# Side-chain swaps in a nanobody against a Cytobacillus firmus methyltransferase domain-containing protein

Target sequence: MESDLFRLLHEKISAVIDTYSADSDTPAFILDAGCGEGSHLEKILGNSRNRTLTGIGLDLSKAGIAQAAKRYKQSIWLVGDLAKSPLADHSMNVILNIFSPSNYKEFKRILVPDGLIIKVVP

Starting nanobody, numbered sequentially rather than by an antibody scheme: QVQLVESGGGSVQAGGSLRLSCAASGNTLSNYSLGWFRQAPGKEREGVAALDAESGRTYYADSVKGRFTVSLDNAKNTVYLQMNSLKPEDTALYYCAALKPQLPTEGGRVILYIYWGQGTQVTVSA

Modelled complex:
């Protein structure tokens, strides 16, 4: 049961995304860099009022990605190394990096101009 | 920077009560999101209760609903967990956690910090 501080964390992240995207009417992409089995991305998308967001989860764990893909059909799930991701230059509007290692060089490459990075440090 | 120190743990008979305290120093908690977690031997850490200090909303795990109450005393900068009708399965190391309030975003990066206490032991005997 997610009736704890992480529920509040996800709600605050969703609120930041909603505020950030309030002036945009174009389709947008959100990446969970190091998404594991996908639950953080799913909960953040579920809380967001912006229904034009398409979720992408990237993780090295084939097992985690397989589990995410079985459970969460609305998002795209990729097995890959963040250091050399299969994502195109300037293709992501929002990057989530929750309790996972960062790669800011790669984040800069894949993030659109004026894109948003949300990092959570335990 | 916030430092969190838990206290109030101990041993109690089933059916008893304890109140845990989590005193904060370094910053006020009035806009923080606050939580209590616990970890029993051989189990993963689980969320027990949470309080959004800004809105006053509270959340509880199903296993403790109706028995535990989380609260904040702003004057003492202290979060409490009142635990009533304690059961042996409540035996665990209890941790306080605080999610720092987010400042308005300027530019393209937001960093959220979670601060953790060291924990206080609760042992409930049959």
């Amino acid at each position: 049961m997610e009736s704890d501080l992480f529920r509040l964390l996800h709600e605050k992240i969703s609120a930041v995304i909603d505020t950030y995207s309030a002036d945009s009417d174009t389709p947008a992409f959100i990446l969970d860099a190091g998404c594991g089995e996908g639950s953080h991305l799913e909960k953040i998308l579920g809380n967001s009022r912006n229904r034009t967001l398409t979720g992408i989860g990237l993780d090295l764990s084939k097992a985690g990605i397989a589990q995410a893909a079985k459970r969460y059909k609305q998002s795209i799930w990729l097995v890959g190394d963040l250091a050399k991701s299969p994502l195109a230059d300037h293709s992501m509007n929002v990057i989530l990096n929750i309790f996972s290692p960062s790669n800011y060089k790669e984040f800069k490459r894949i993030l659109v101009p004026d894109g948003l990075i949300i990092k959570v440090v335990p | 920077q916030v430092q969190l120190v838990e206290s109030g743990g101990g041993s109690v008979q089933a059916g008893g009560s304890l109140r845990l305290s989590c005193a904060a120093s370094g910053n006020t908690l009035s806009n923080y999101s606050l939580g209590w977690f616990r970890q029993a031997p051989g189990k993963e850490r689980e969320g027990v209760a949470a309080l959004d200090a800004e809105s006053g909303r509270t959340y509880y795990a199903d296993s403790v609903k109706g028995r535990f109450t989380v609260s904040l005393d702003n004057a003492k900068n202290t979060v409490y967990l009142q635990m009533n009708s304690l059961k042996p399965e409540d035996t665990a190391l209890y941790y306080c956690a605080a999610l720092k309030p987010q400042l308005p975003t300027e530019g393209g990066r937001v960093i959220l910090y979670i601060y953790w206490g060291q924990g206080t032991q609760v042992t409930v005997s049959a």

Every structure here was modelled, and every binding outcome was a prediction from those models, not a measurement.

## Step 1: p.Gly108Asp/p.Leu112Asp

We began in the binder's CDR3. Gly108 made a backbone hydrogen bond with target Ile117, while Leu112 touched target Ile13 and Val120 and paired its backbone with Lys119 and Val121.

These swaps seemed to hurt predicted binding badly, so the starting design remained the reference. No reliable pose emerged. Burying a charge at 112 was a plausible cause, though Asp108 could have contributed.

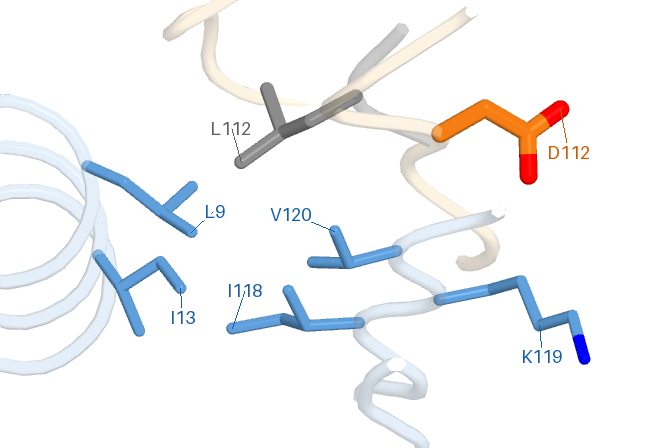
The p.Leu112Asp swap near target Leu9, Ile13 and Val120, with the old side chain gray, the new one orange and target residues blue. These views use one predicted model apiece and draw its polar contacts as dashes; some don't hold up in repeat predictions, and the text doesn't count them.

## Step 2: p.Leu112Phe

Next, the same leucine, resting on target Ile13 and Val120, became phenylalanine.

What this did to predicted binding was strengthen it greatly, giving us a new reference. Phe112 kept the existing contacts and also reached target Leu9, Lys12 and Ile118. The ring probably filled a hydrophobic pocket between helix and strand more completely.

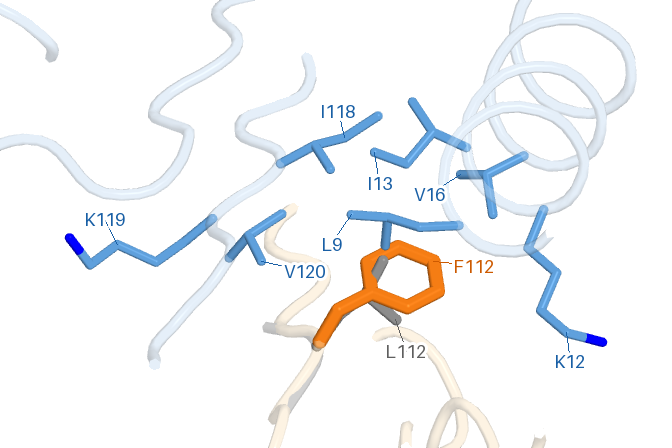
The p.Leu112Phe swap among target Leu9, Lys12, Ile13, Ile118 and Val120.

## Step 3: p.Asp52Tyr/p.Val110Leu

Binder Asp52, in CDR2, lay against target Leu8. Val110, in CDR3, paired its backbone with target Ile117 and Lys119.

If I had to sum up the prediction, it would be much worse. Leu110 reached target Val16 and Tyr52 still touched Leu8, but the pose shifted, and binder Phe37 and Ala50 lost target Asp4. Tyrosine's bulk may have displaced the binder, though neither swap was tested alone.

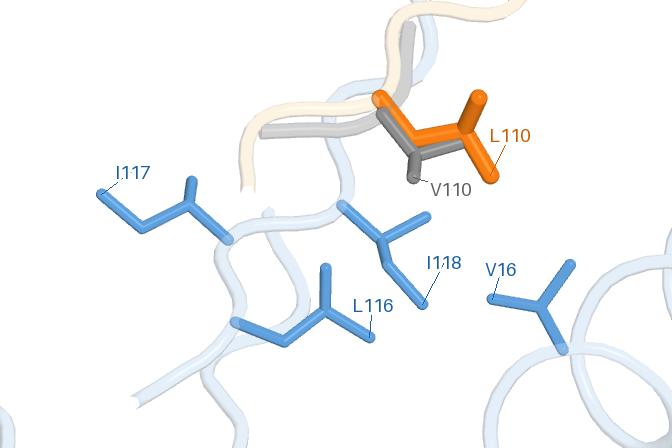
The p.Val110Leu swap near target Val16, Leu116 and Ile118.

## Step 4: p.Leu34Ser

In CDR1, binder Leu34 only grazed target Leu5.

This swap seemed not to matter for predicted binding, and the reference stood. Serine grazed Leu5 too, suggesting that this side chain contributed little to the interface.

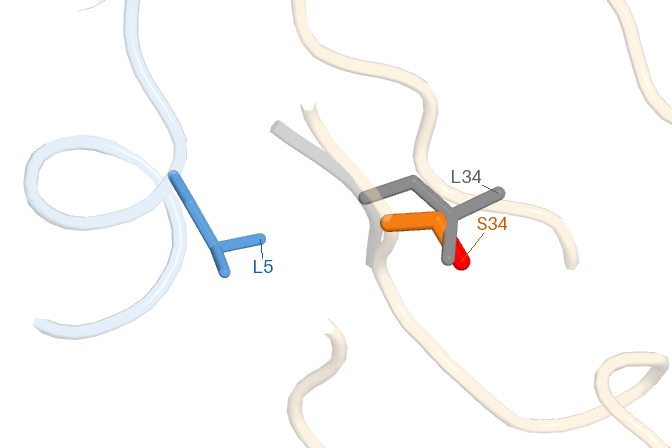
The p.Leu34Ser swap beside target Leu5.

## Step 5: p.Ser33Gln/p.Leu34Ile

Binder Ser33 sat against target Leu8, next to Leu34 and its faint contact with target Leu5.

What this pair did to modelled binding was weaken it sharply. Gln33 touched target Leu8 and Lys12, Ile34 remained marginal, and binder Asp52 lost Leu8. Since 34 had tolerated serine, I suspected crowding at 33.

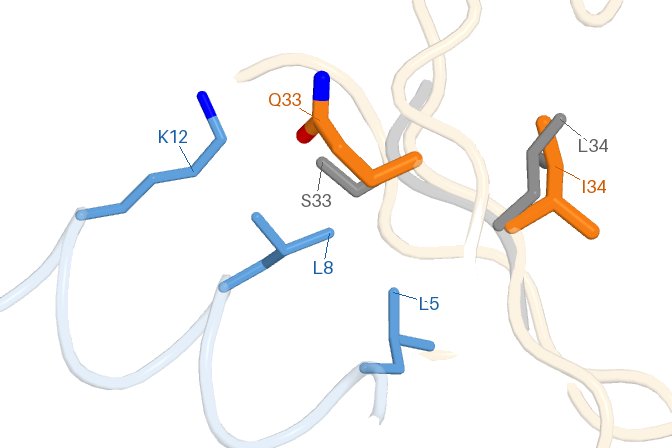
The p.Ser33Gln/p.Leu34Ile swaps near target Leu5, Leu8 and Lys12.

## Step 6: p.Ser33Gly/p.Arg109Glu

Here binder Ser33, on target Leu8, changed together with CDR3's Arg109, which leaned on target Tyr104.

In a word, the prediction was better, and this became the reference. Glu109 hydrogen-bonded to target Tyr104 and touched Ile117, while Gly33 only brushed Leu5 and Leu8. Binder Tyr59 also gained a hydrogen bond to target Glu11. Either the added bonds or extra room beside the helix could have helped.

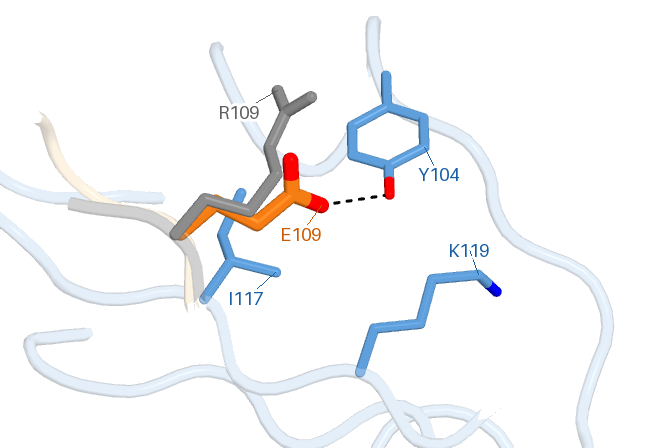
The p.Arg109Glu swap near target Tyr104, Ile117 and Lys119.

## Step 7: p.Leu99Ile/p.Gly108Arg

In CDR3, binder Leu99 contacted target Leu5 and Leu9, and Gly108 offered its backbone to target Ile117.

The pair seemed to hurt predicted binding and was dropped. Ile99 kept both leucine contacts, and Arg108 hydrogen-bonded to the backbones of target Tyr20 and Asp114. However, binder Tyr59 lost target Ser3, and binder Trp116 lost target Phe6. New hydrogen bonds evidently did not guarantee a net gain.

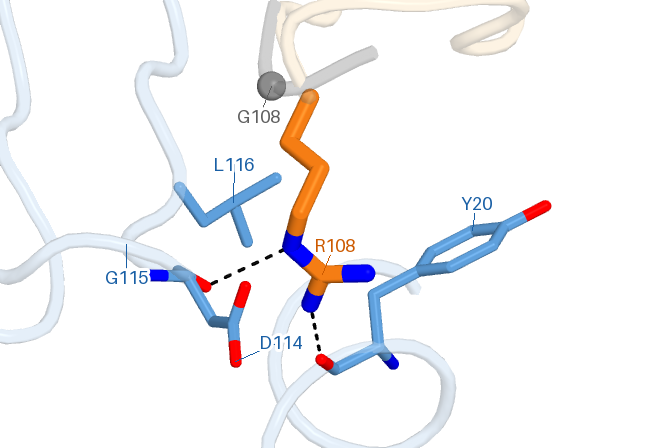
The p.Gly108Arg swap near target Tyr20, Asp114 and Leu116.

## Step 8: p.Phe112Met/p.Tyr113Gln

Binder Phe112 filled the pocket between helix and strand, and its neighbour Tyr113 lay on target Val121.

What these swaps did to computed binding was weaken it. Gln113 hydrogen-bonded to the backbones of target Val121 and Pro122, but Met112 no longer reached Leu9, Ile118 or Val120. An underfilled pocket was the likelier explanation.

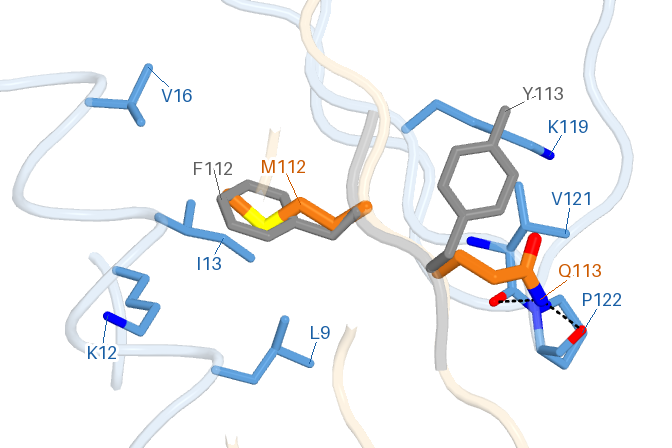
The p.Phe112Met/p.Tyr113Gln swaps near target Leu9, Ile13, Val121 and Pro122.

## Step 9: p.Ile111Thr/p.Tyr113Thr

These binder positions flanked Phe112. Ile111 skimmed target Lys119 and Val121, and Tyr113 rested on Val121.

My one-word summary of the prediction would be neutral, so the reference stayed. The threonines made much the same contacts. Threonine suits strands, and this face apparently needed no large hydrophobic groups.

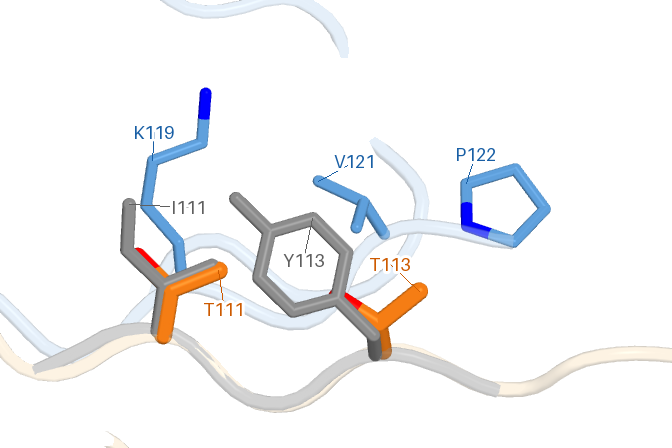
The p.Ile111Thr/p.Tyr113Thr swaps near target Lys119, Val121 and Pro122.

## Step 10: p.Ala50Lys/p.Phe112Asp

Binder Ala50, in CDR2, nestled against target Asp4 and Leu5, while Phe112 occupied its hydrophobic pocket.

These swaps seemed to hurt predicted binding severely. The complex had no trustworthy pose, just as in step 1, which also carried Asp112. That pointed toward buried charge, although lysine might also have crowded position 50.

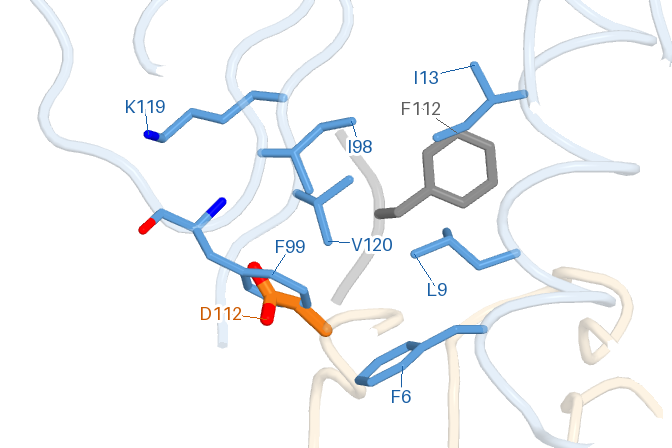
The p.Phe112Asp swap, laid onto the reference pose, among target Leu9, Ile13, Phe99 and Val120.

## Step 11: p.Gly33Ala/p.Tyr113Ala

Binder Gly33 lightly brushed target Leu5 and Leu8, and Tyr113 covered target Val121.

What this pair did to predicted binding was weaken it greatly. Ala33 pressed on Leu8, Ala113 scarcely reached Val121, and binder Tyr59 lost its hydrogen bond to target Glu11. Crowding at 33, lost packing at 113, or both could have been responsible.

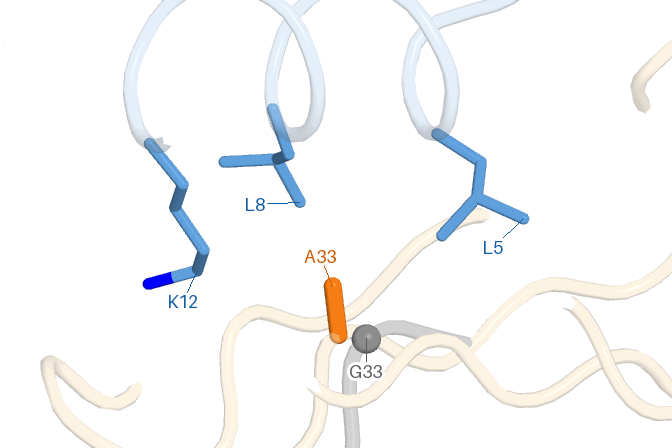
The p.Gly33Ala swap near target Leu5, Leu8 and Lys12.

## Step 12: p.Leu99Ile

This time binder Leu99, against target Leu5 and Leu9, changed alone.

The prediction, in a word, was worse. Isoleucine touched the same residues, but binder Phe37 lost target Asp4, and Trp116 again lost target Phe6. Branching nearer the backbone may have disturbed neighbouring packing. This swap could therefore have accounted for the decline in step 7.

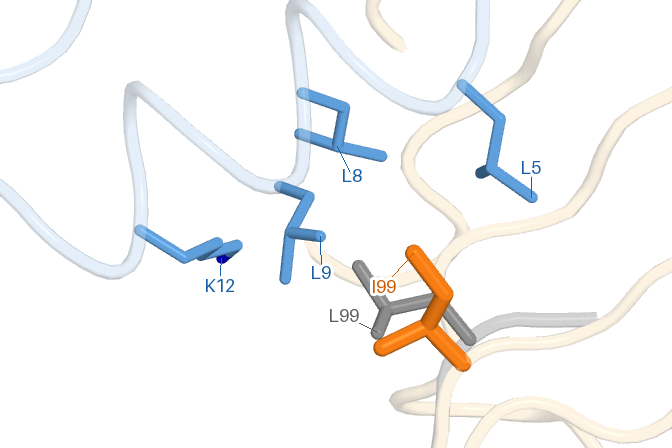
The p.Leu99Ile swap near target Leu5, Leu8 and Leu9.

## Step 13: p.Tyr59Asp/p.Val110Phe

Binder Tyr59, in CDR2, touched target Ser3 and Arg7 and hydrogen-bonded to Glu11. Val110 paired its backbone with target Ile117 and Lys119.

Together the swaps seemed not to matter for predicted binding, and neither was kept. Asp59 traded the Ser3 and Glu11 contacts for a salt bridge with Arg7, while Phe110 reached target Val16, Tyr20 and Leu116. Gains and losses may have cancelled. The room at 110 also cast further suspicion on Tyr52 in step 3.

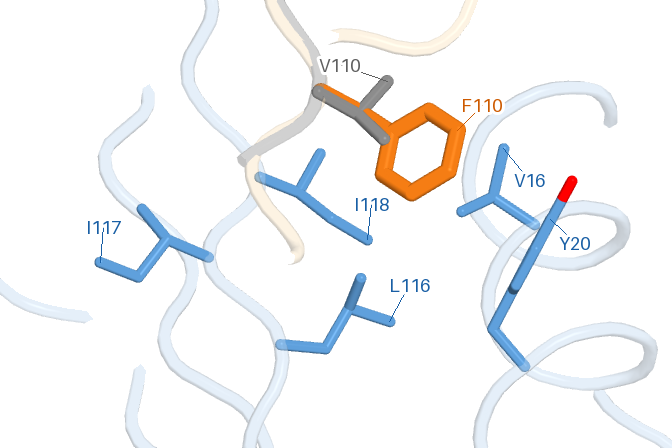
The p.Val110Phe swap near target Val16, Tyr20 and Leu116.

## Step 14: p.Asp52Arg/p.Ile111Tyr

Binder Asp52 lay on target Leu8, and Ile111 made only glancing contact with target Lys119 and Val121.

What these swaps did to modelled binding was weaken it substantially. Arg52 formed a salt bridge with target Glu11, and Tyr111 hydrogen-bonded to target Tyr104. Meanwhile, binder Tyr59 and Glu109 lost their bonds to those very residues. The newcomers apparently displaced existing partners.

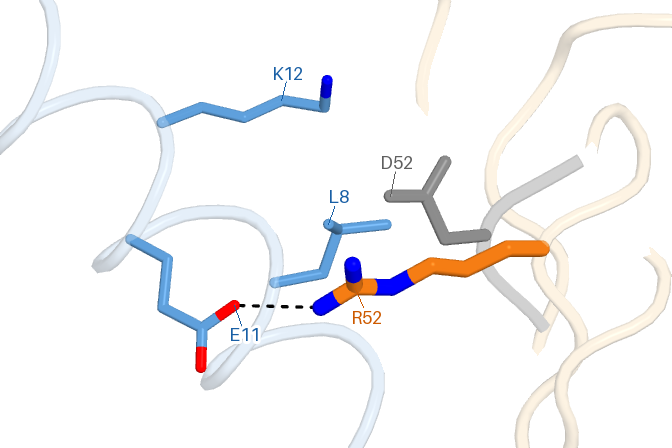
The p.Asp52Arg swap near target Leu8, Glu11 and Lys12.

## Step 15: p.Pro101Met/p.Gly108Arg

In CDR3, binder Pro101 had no consistent target contact, and Gly108 bonded through its backbone to target Ile117.

Summed up in a word, the prediction was better, and the pair entered the reference. Arg108 hydrogen-bonded to the backbones of target Tyr20 and Asp114 and lay against both and Leu116. Met101 only grazed target Val16. Arginine's reach looked useful with Leu99 intact, but removing proline might also have relaxed the loop.

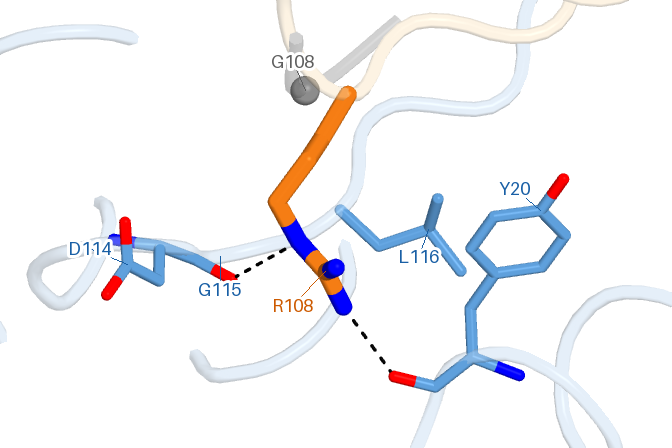
The p.Gly108Arg swap beside target Tyr20, Asp114 and Leu116.

## Step 16: p.Ile114Leu

Binder Ile114, in CDR3, contacted target Phe6 and Phe99 and paired its backbone with Val121.

This swap seemed to make no difference to predicted binding, so the reference held. Leucine preserved those contacts, suggesting that either shape suited this aromatic patch.

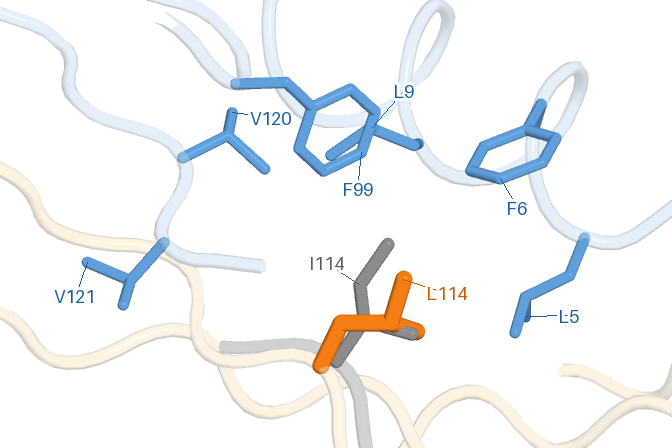
The p.Ile114Leu swap near target Phe6, Phe99 and Val121.

## What this target wanted from a binder

The best design came from step 15 and carried p.Ser33Gly/p.Pro101Met/p.Gly108Arg/p.Arg109Glu/p.Leu112Phe. Its modelled interface was confident, and it was predicted to bind far better than the start.

Final sequence: QVQLVESGGGSVQAGGSLRLSCAASGNTLSNYGLGWFRQAPGKEREGVAALDAESGRTYYADSVKGRFTVSLDNAKNTVYLQMNSLKPEDTALYYCAALKMQLPTEGREVIFYIYWGQGTQVTVSA

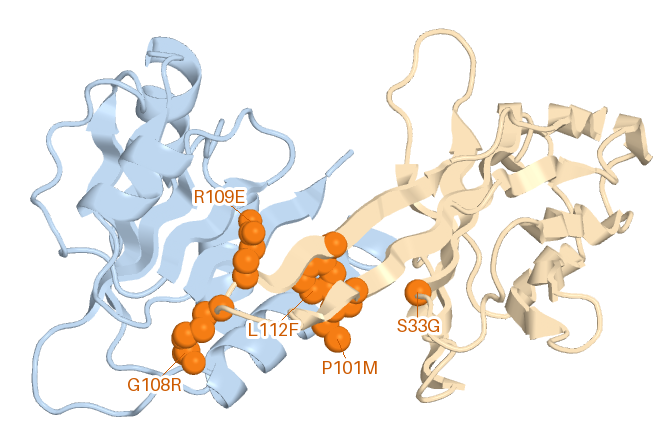
The whole final complex, with the target pale blue, the binder pale orange and side chains that differ from the start as orange spheres.

The predictions favored a CDR3 whose backbone, at 108, 110, 112 and 114, paired with the target strand from Ile117 to Val121. Phenylalanine at binder 112, filling the adjacent pocket, was the clearest single gain. Leucine was preferred to isoleucine at 99, whereas either served at 114. Binder Phe37, Ala50, Asp52 and Tyr59 lined the target's first helix, with Asp52 forming a salt bridge to target Lys12.

The models also favored binder Gly33, Glu109 facing target Tyr104, and Arg108 alongside Met101, though each arrived in a pair. Serine at 34 and threonines at 111 and 113 were tolerated.

The clearest thing to avoid was aspartate in the pocket at 112. Paired swaps also argued against methionine there, added bulk at 33, 50 or 52, alanine at 113, and new polar contacts that merely displaced existing ones.